# Minibinder design against a PAAR domain-containing protein

The target was a PAAR domain-containing protein.

Target sequence: MNSYMTSPIFLHELPIEQLQQMSQEDIEQTLKAEQLYFQHRPKAMYYLAVNGSKTKQGGLVKASATQGKIGDLSIARIGDDVIYADGTIAKIISGAGKVCIVEGLSAALVGSQLDNGDEIIDSPNRTVAINIFKGETLPEGFLIPEGTDHG

Starting binder sequence: RKPHRIDFTGLPPSRQIDVKVKVYSKFYLVDSEEEIEDALDEAEEILEENEDEYDAMLVEIKVNGKLKPYLLIFD

Structure prediction before any mutation:
């Protein structure tokens, strides 16, 4: 690992006067440097769950979002159904917290828990993930169940 | 072909969003919340005009001191 790599200056940390004077090209170069810096950092990756995501106990996620999609697959959210071969249904009860909201509800992730104790373990979506970098505090509510009874 | 918007505004810096496709990054500084939609509309037009080169756009909008990231991504 290259121990000389230092954190870049992040665009959102710059004074407004400087931001107002930057060309679009300067802004793009700054954002690319930020992204490159974080690509090399150790992280846990949590893919967004979508319609067709699978659970540890063999459930199939049925996403209800109508507009929030990755490709042609609706993004799954807290409260969506997981359907099993025997026809039983569980509900997704944990997700991204406030980090990612899709049509008013928290997005579900690989790692989301269900109300029957099952867990989403795989997603057809390999495009969009949420990174939790080593040493950073989890966002509030991230993968925390909303309780054991859904109310 | 029309992109979809994914709201990551609860994620203050966009660094937690990992996109495994070719992404164009754009930053807007706007004066009010009402201007967010106009910025996103412009970003969508740019992405649609450059669909040969990019599959998605990561858009960060700073308004009232808050950073609001969005992801625009094609089907």
């Amino acid at each position: 690992m290259n121990s000389y790599m230092t954190s870049p200056i992040f665009l959102h940390e710059l004074p407004i006067e400087q931001l107002q004077q930057m060309s679009q090209e300067d802004i793009e170069q700054t954002l690319k440097a930020e992204q490159l810096y974080f690509q090399h950092r150790p992280k846990a990756m949590y893919y967004l769950a979508v319609n067709g995501s699978k659970t540890k106990q063999g459930g199939l996620v049925k996403a209800s979002a109508t507009q929030g999609k990755i490709g042609d697959l609706s993004i799954a959210r807290i409260g969506d159904d997981v359907i099993y071969a025997d026809g039983t249904i569980a509900k997704i009860i944990s997700g991204a917290g406030k980090v990612c909201i899709v049509e008013g509800l928290s997005a579900a992730l690989v790692g989301s828990q269900l109300d029957n104790g099952d867990e989403i373990i795989d997603s057809p979506n390999r495009t969009v993930a949420i990174n939790i970098f080593k040493g950073e505090t989890l966002p509030e509510g991230f993968l925390i169940p909303e309780g054991t009874d859904h109310g | 072909r029309k992109p979809h918007r994914i709201d990551f505004t609860g994620l203050p810096p966009s660094r937690q969003i990992d996109v495994k496709v070719k992404v164009y990054s754009k930053f807007y500084l706007v004066d009010s919340e009402e201007e967010i939609e106009d910025a996103l509309d412009e970003a969508e037009e740019i992405l649609e005009e450059n669909e040969d080169e990019y599959d998605a756009m990561l858009v960060e909008i700073k308004v009232n001191g808050k950073l609001k990231p969005y992801l625009l991504i094609f089907d």

All structures and effects on binding were computed, not measured.

## The second strand and its flanking loops

R15L with K62Y was expected to improve binding over the starting design. Binder Arg15 had rested against target Phe38 and Phe133 and formed a salt bridge with Glu136, whereas the leucine lay against target Ile132 and Pro139. On the fourth strand, binder Tyr62 traded the lysine's hydrogen bond to the target His12 backbone for packing against His12 and Leu19. Either nonpolar contact may have helped, and both mutations were kept.

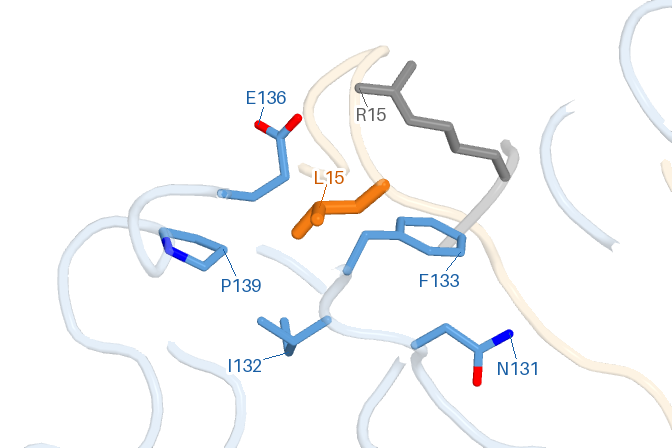
R15L near target Ile132, Glu136 and Pro139, with the old binder overlaid on the new pose, the old side chain gray, the new one orange and target residues blue. Dashes in these pictures mark polar contacts in a single prediction; the text goes by what most predictions agree on, which may be fewer bonds.

I17A with F74M made predicted binding far weaker. Binder Ile17 had only grazed target Val128 and Ala129, as binder Phe74 had target Gly71, yet the mutant could not be placed reliably. Such light contacts did not explain the result.

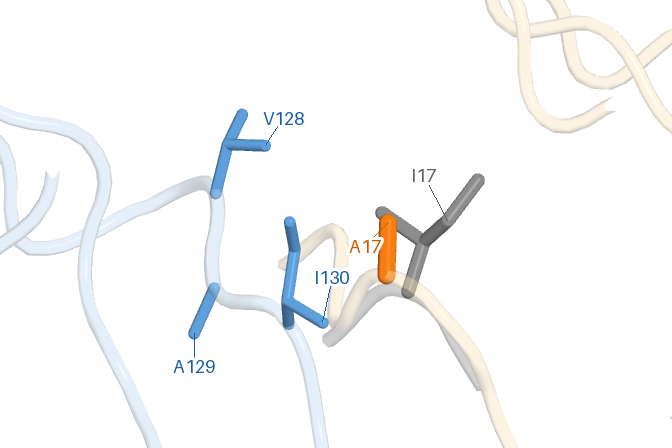
I17A beside target Val128, Ala129 and Ile130.

K20G seemed to help predicted binding greatly and was carried forward. Binder Lys20 had leaned on target Met45 and Thr127, while glycine kept only the backbone hydrogen bond to Thr127. Contacts were also lost elsewhere, so the gain had no evident source, although glycine may have let the loop adopt a more comfortable conformation.

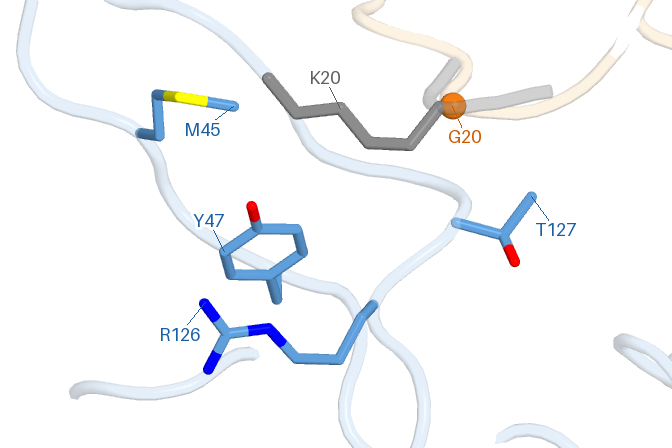
K20G beside target Met45, Tyr47, Arg126 and Thr127.

## The third strand and the target helices

F8Y with F27I was expected to weaken binding severely relative to the best design so far. Binder Phe8 had nestled against target Val99, Cys100 and Ile130, and binder Phe27 against target Leu11, Leu19 and Ile27. No dependable pose emerged. A hydroxyl in the first nonpolar patch or a missing ring in the second could have been responsible.

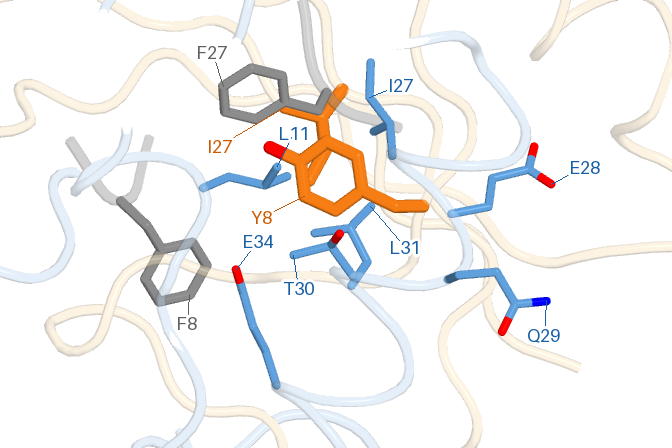
The F8Y and F27I mutant overlaid on the earlier pose, with target Leu11, Ile27 and Leu31.

S25P with F74L made computed binding much weaker. Binder Ser25 had hydrogen-bonded to target Gln35, whereas the proline pressed against target Glu28 and Leu31. Binder Leu74 found no lasting contact, and binder Asp7 lost its backbone bond to target Ile101. Proline lacks an amide hydrogen and may have distorted the third strand, though its effect was not isolated.

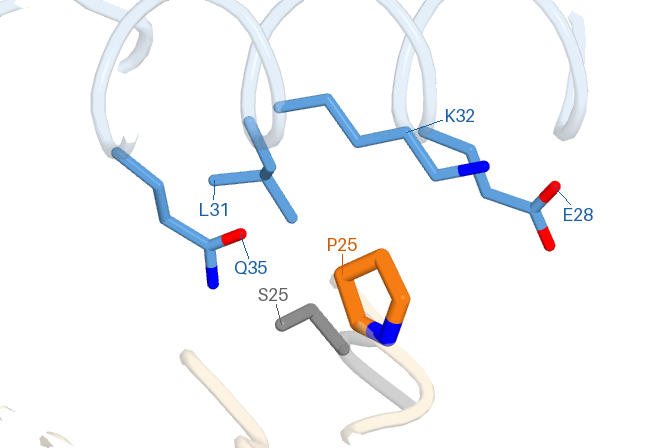
S25P near target Glu28, Leu31 and Gln35.

Together, L15K, F27Y, I73V and F74I seemed to hurt predicted binding badly. Binder Lys15 gained a salt bridge with target Glu136 but left Ile132 and Pro139. Binder Tyr27 hydrogen-bonded to target Gln24 and shifted from Leu11 and Leu19 toward Glu28 and Leu31. Binder Val73 met target Gly68 and Lys69, while position 74 stayed peripheral. The new polar bonds may have been poor compensation for the nonpolar packing given up.

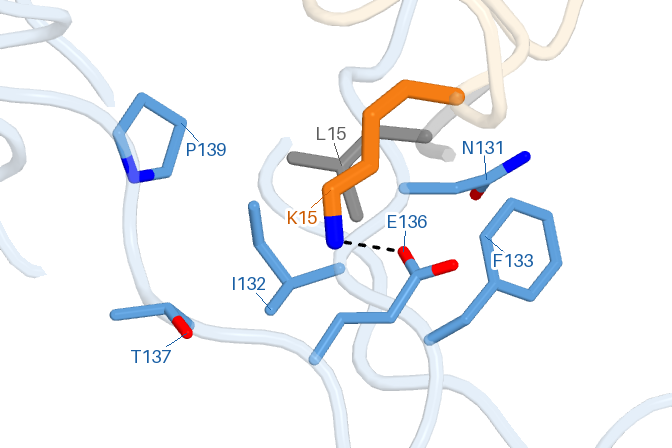
L15K near target Ile132, Glu136 and Pro139.

## Polar contacts along the binder sheet

I17V, D18N, Y24K and M57I were jointly expected to improve binding, and all were kept. Binder Asn18 retained the aspartate's contacts, added packing against target Ala129 and Asn131, and hydrogen-bonded to the latter. Binder Lys24 replaced the tyrosine's hydrogen bond to target Glu28 with a salt bridge. These were the likelier contributors, since binder Val17 only brushed the target and Ile57 had no consistent contact.

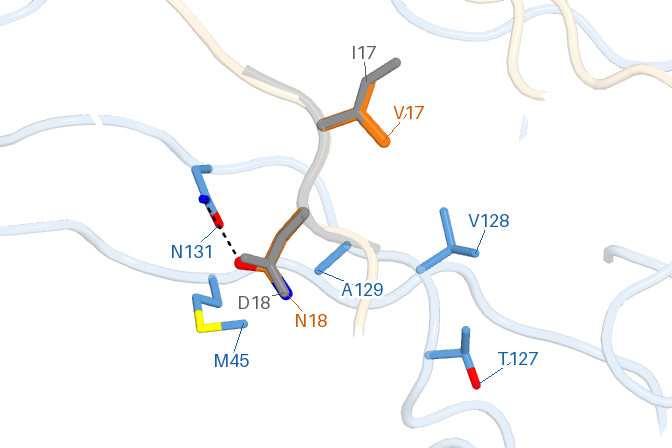
D18N and I17V beside target Met45, Val128, Ala129 and Asn131.

P3I with E60K made predicted binding stronger, and both joined the best design so far. Binder Glu60 had placed a negative charge near target Glu34, and lysine turned that pairing into a salt bridge. Binder position 3 had no persistent target contact before or after, so the charge reversal was the more plausible cause.

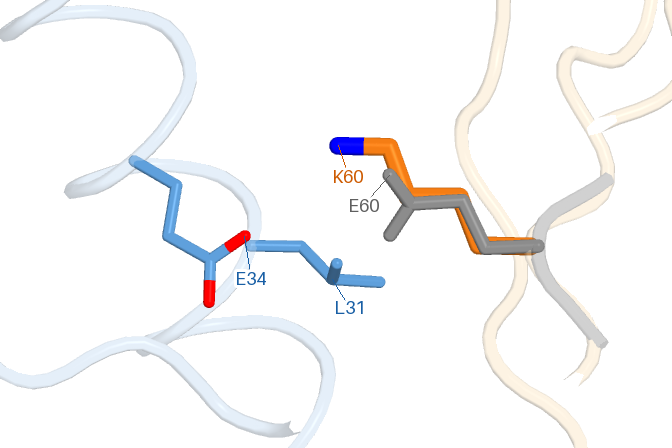
E60K beside target Leu31 and Glu34.

## The first strand and the nonpolar patches

K2R, I6V, D7N and L71I seemed to hurt modelled binding considerably. The shorter binder Val6 still reached target Ile70 but not Ile75, and binder Asn7 lost the backbone pairing with target Ile101. Binder Phe8 also came away from target Ile130. Since binder position 2 was peripheral and Ile71 still met target Val128, a loosened first strand was a reasonable explanation.

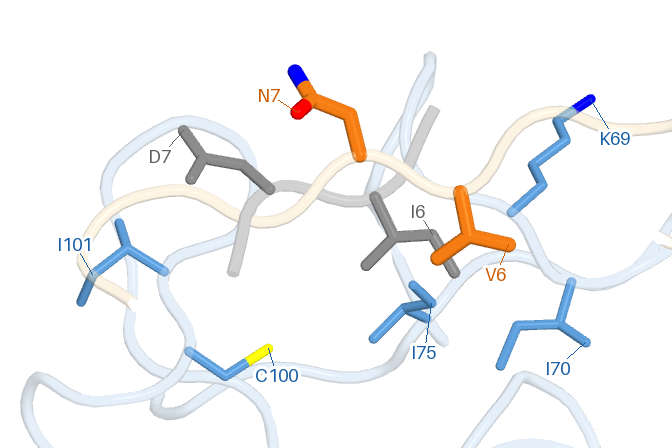
I6V and D7N near target Ile70, Ile75 and Ile101.

I6G, L11F, K26R and L67Q were expected to weaken binding sharply. Before the change, binder Ile6 had covered target Ile70 and Ile75, binder Leu11 had met target Val99, and binder Leu67 had met target His12, while binder Lys26 made only glancing contacts. The mutant had no trustworthy pose. Stripping a side chain from the strand or crowding the following loop might each have contributed.

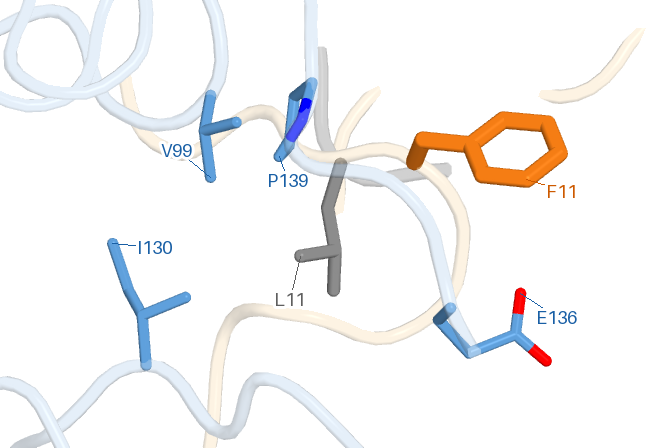
L11F near target Val99, Ile130 and Pro139, with the mutant overlaid on the earlier pose.

F27T with Y62A made predicted binding far weaker. The two binder rings had between them covered target Leu11, His12, Ile16, Leu19 and Leu31, and without them the binder's placement was uncertain. Threonine and alanine were probably too small to cover this largely hydrophobic helical surface.

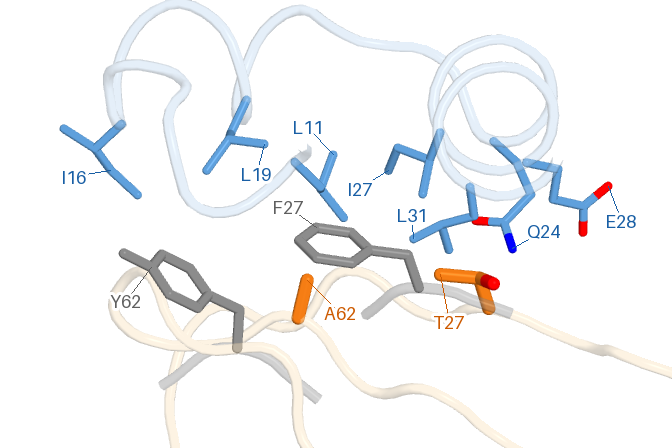
F27T and Y62A near target Leu11, Ile16, Leu19 and Leu31.

D7R with S25V seemed to hurt computed binding greatly. Binder Val25 settled against target Leu31, but binder Arg7 lost the backbone bond to target Ile101, and its neighbours Ile6 and Phe8 shed nonpolar contacts. Binder Thr9 formed new hydrogen bonds to the backbone of target Lys98 and Val99, suggesting that this segment had slipped into a less favorable alignment.

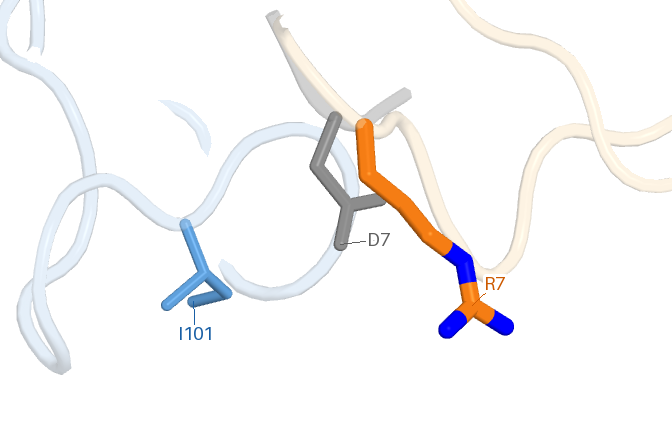
D7R beside target Ile101.

L15I with F27W was expected to weaken binding substantially. Binder Ile15 stayed on target Ile132 and Pro139 but left Glu136. Binder Trp27 kept target Leu11 and Leu19, exchanged Leu31 for Ile27, and made a backbone hydrogen bond to target Gln24. Target His12 lost its hydrogen bond from binder Tyr62 and its packing with binder Leu67, perhaps because the larger ring displaced the sheet.

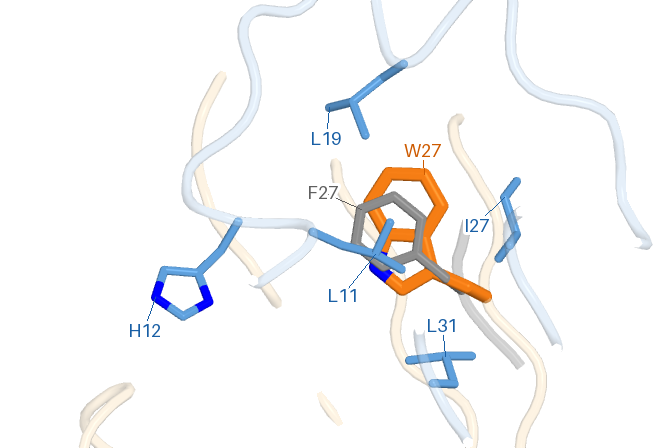
F27W among target Leu11, His12, Leu19, Ile27 and Leu31.

## Around target Asn131 and His12

D7N with N18S made modelled binding much weaker. Binder Asn7 again failed to pair with the target Ile101 backbone. Binder Ser18 preserved the hydrogen bonds to target Ala129 and Asn131 but no longer packed against them or Met45, presumably because it was too short. Either loss could have mattered.

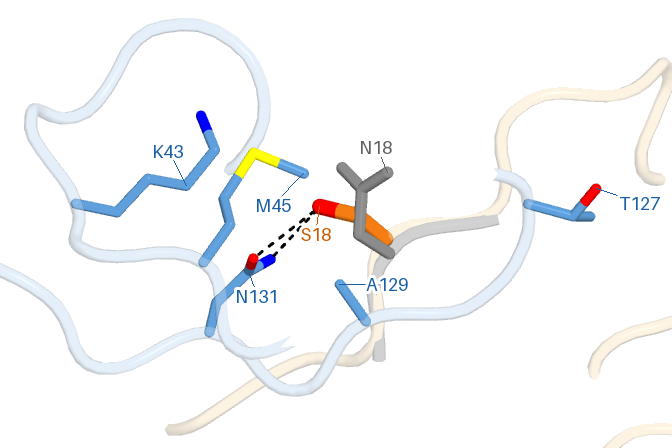
N18S near target Met45, Ala129 and Asn131.

L67Q alone seemed to hurt predicted binding. The glutamine still lay against target His12, but binder Tyr62 lost its hydrogen bond to that residue's backbone. Binder Asn18 also lost its bond to target Asn131, and binder Phe27 its contact with target Leu31. Leucine may therefore have helped to seat the wider interface.

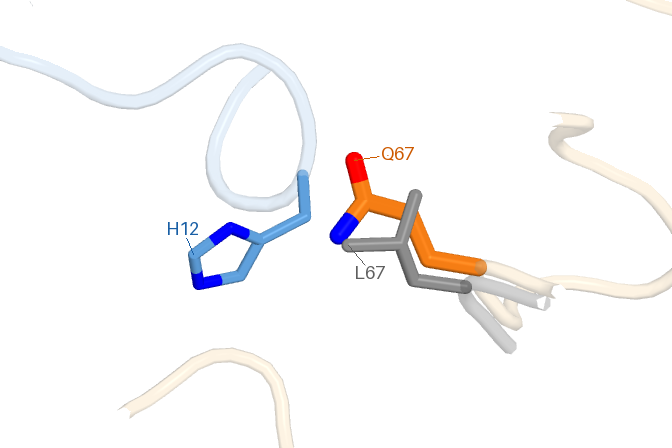
L67Q beside target His12.

V17I, N18E, K24R and Y62F were expected to leave binding about as it was, and were not adopted. Binder Ile17 remained marginal, Glu18 kept most of the asparagine's contacts, and Arg24 preserved the salt bridge with target Glu28. Binder Phe62 still covered target His12, Ile16 and Leu19 without the tyrosine's hydrogen bond, suggesting that the ring mattered more than the hydroxyl.

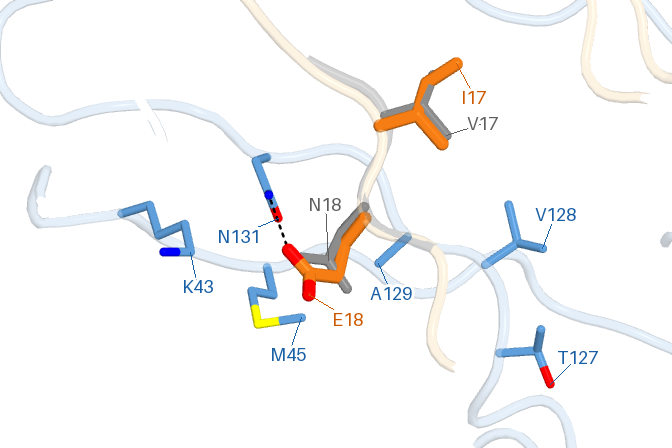
N18E and V17I beside target Met45, Val128, Ala129 and Asn131.

## The whole interface

The best design overall carried P3I, R15L, I17V, D18N, K20G, Y24K, M57I, E60K and K62Y. It was predicted to bind far better than the start, with a confidently modelled interface.

Final binder sequence: RKIHRIDFTGLPPSLQVNVGVKVKSKFYLVDSEEEIEDALDEAEEILEENEDEYDAILVKIYVNGKLKPYLLIFD

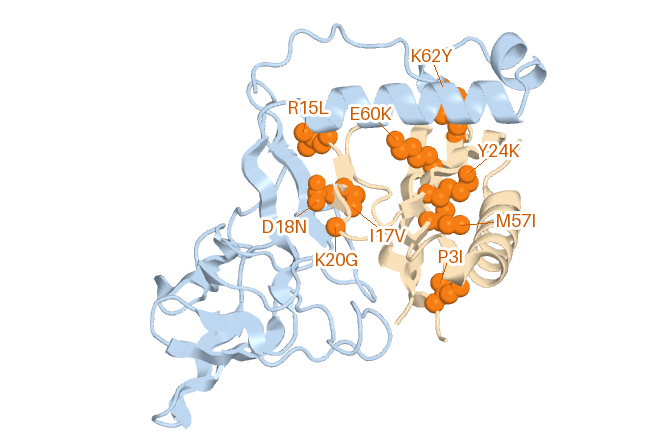
The final complex, with the target pale blue, the binder pale orange and side chains that differ from the start shown as orange spheres.

The predictions favored a binder that paired its backbone with the target's: Asp7 with target Ile101, and Gln16, Asn18 and Gly20 with target Asn131, Ala129 and Thr127, respectively. Glycine at 20 was the only gain traced to a single mutation. Position 18 appeared to suit a polar side chain long enough to pack, such as asparagine or glutamate.

Around these pairings, the favored binder had nonpolar side chains at Ile6, Phe8, Leu11 and Leu15, and met the target helices with Phe27, Leu67 and an aromatic ring at 62. Positive charges at binder positions 24 and 60 complemented target Glu28 and Glu34.

The predictions argued against replacing binder Asp7 or Phe27, shortening Ile6, or putting proline at 25 or glutamine at 67. Except for L67Q, these warnings came from mutants with several changes, so the blame on any one position remained an inference.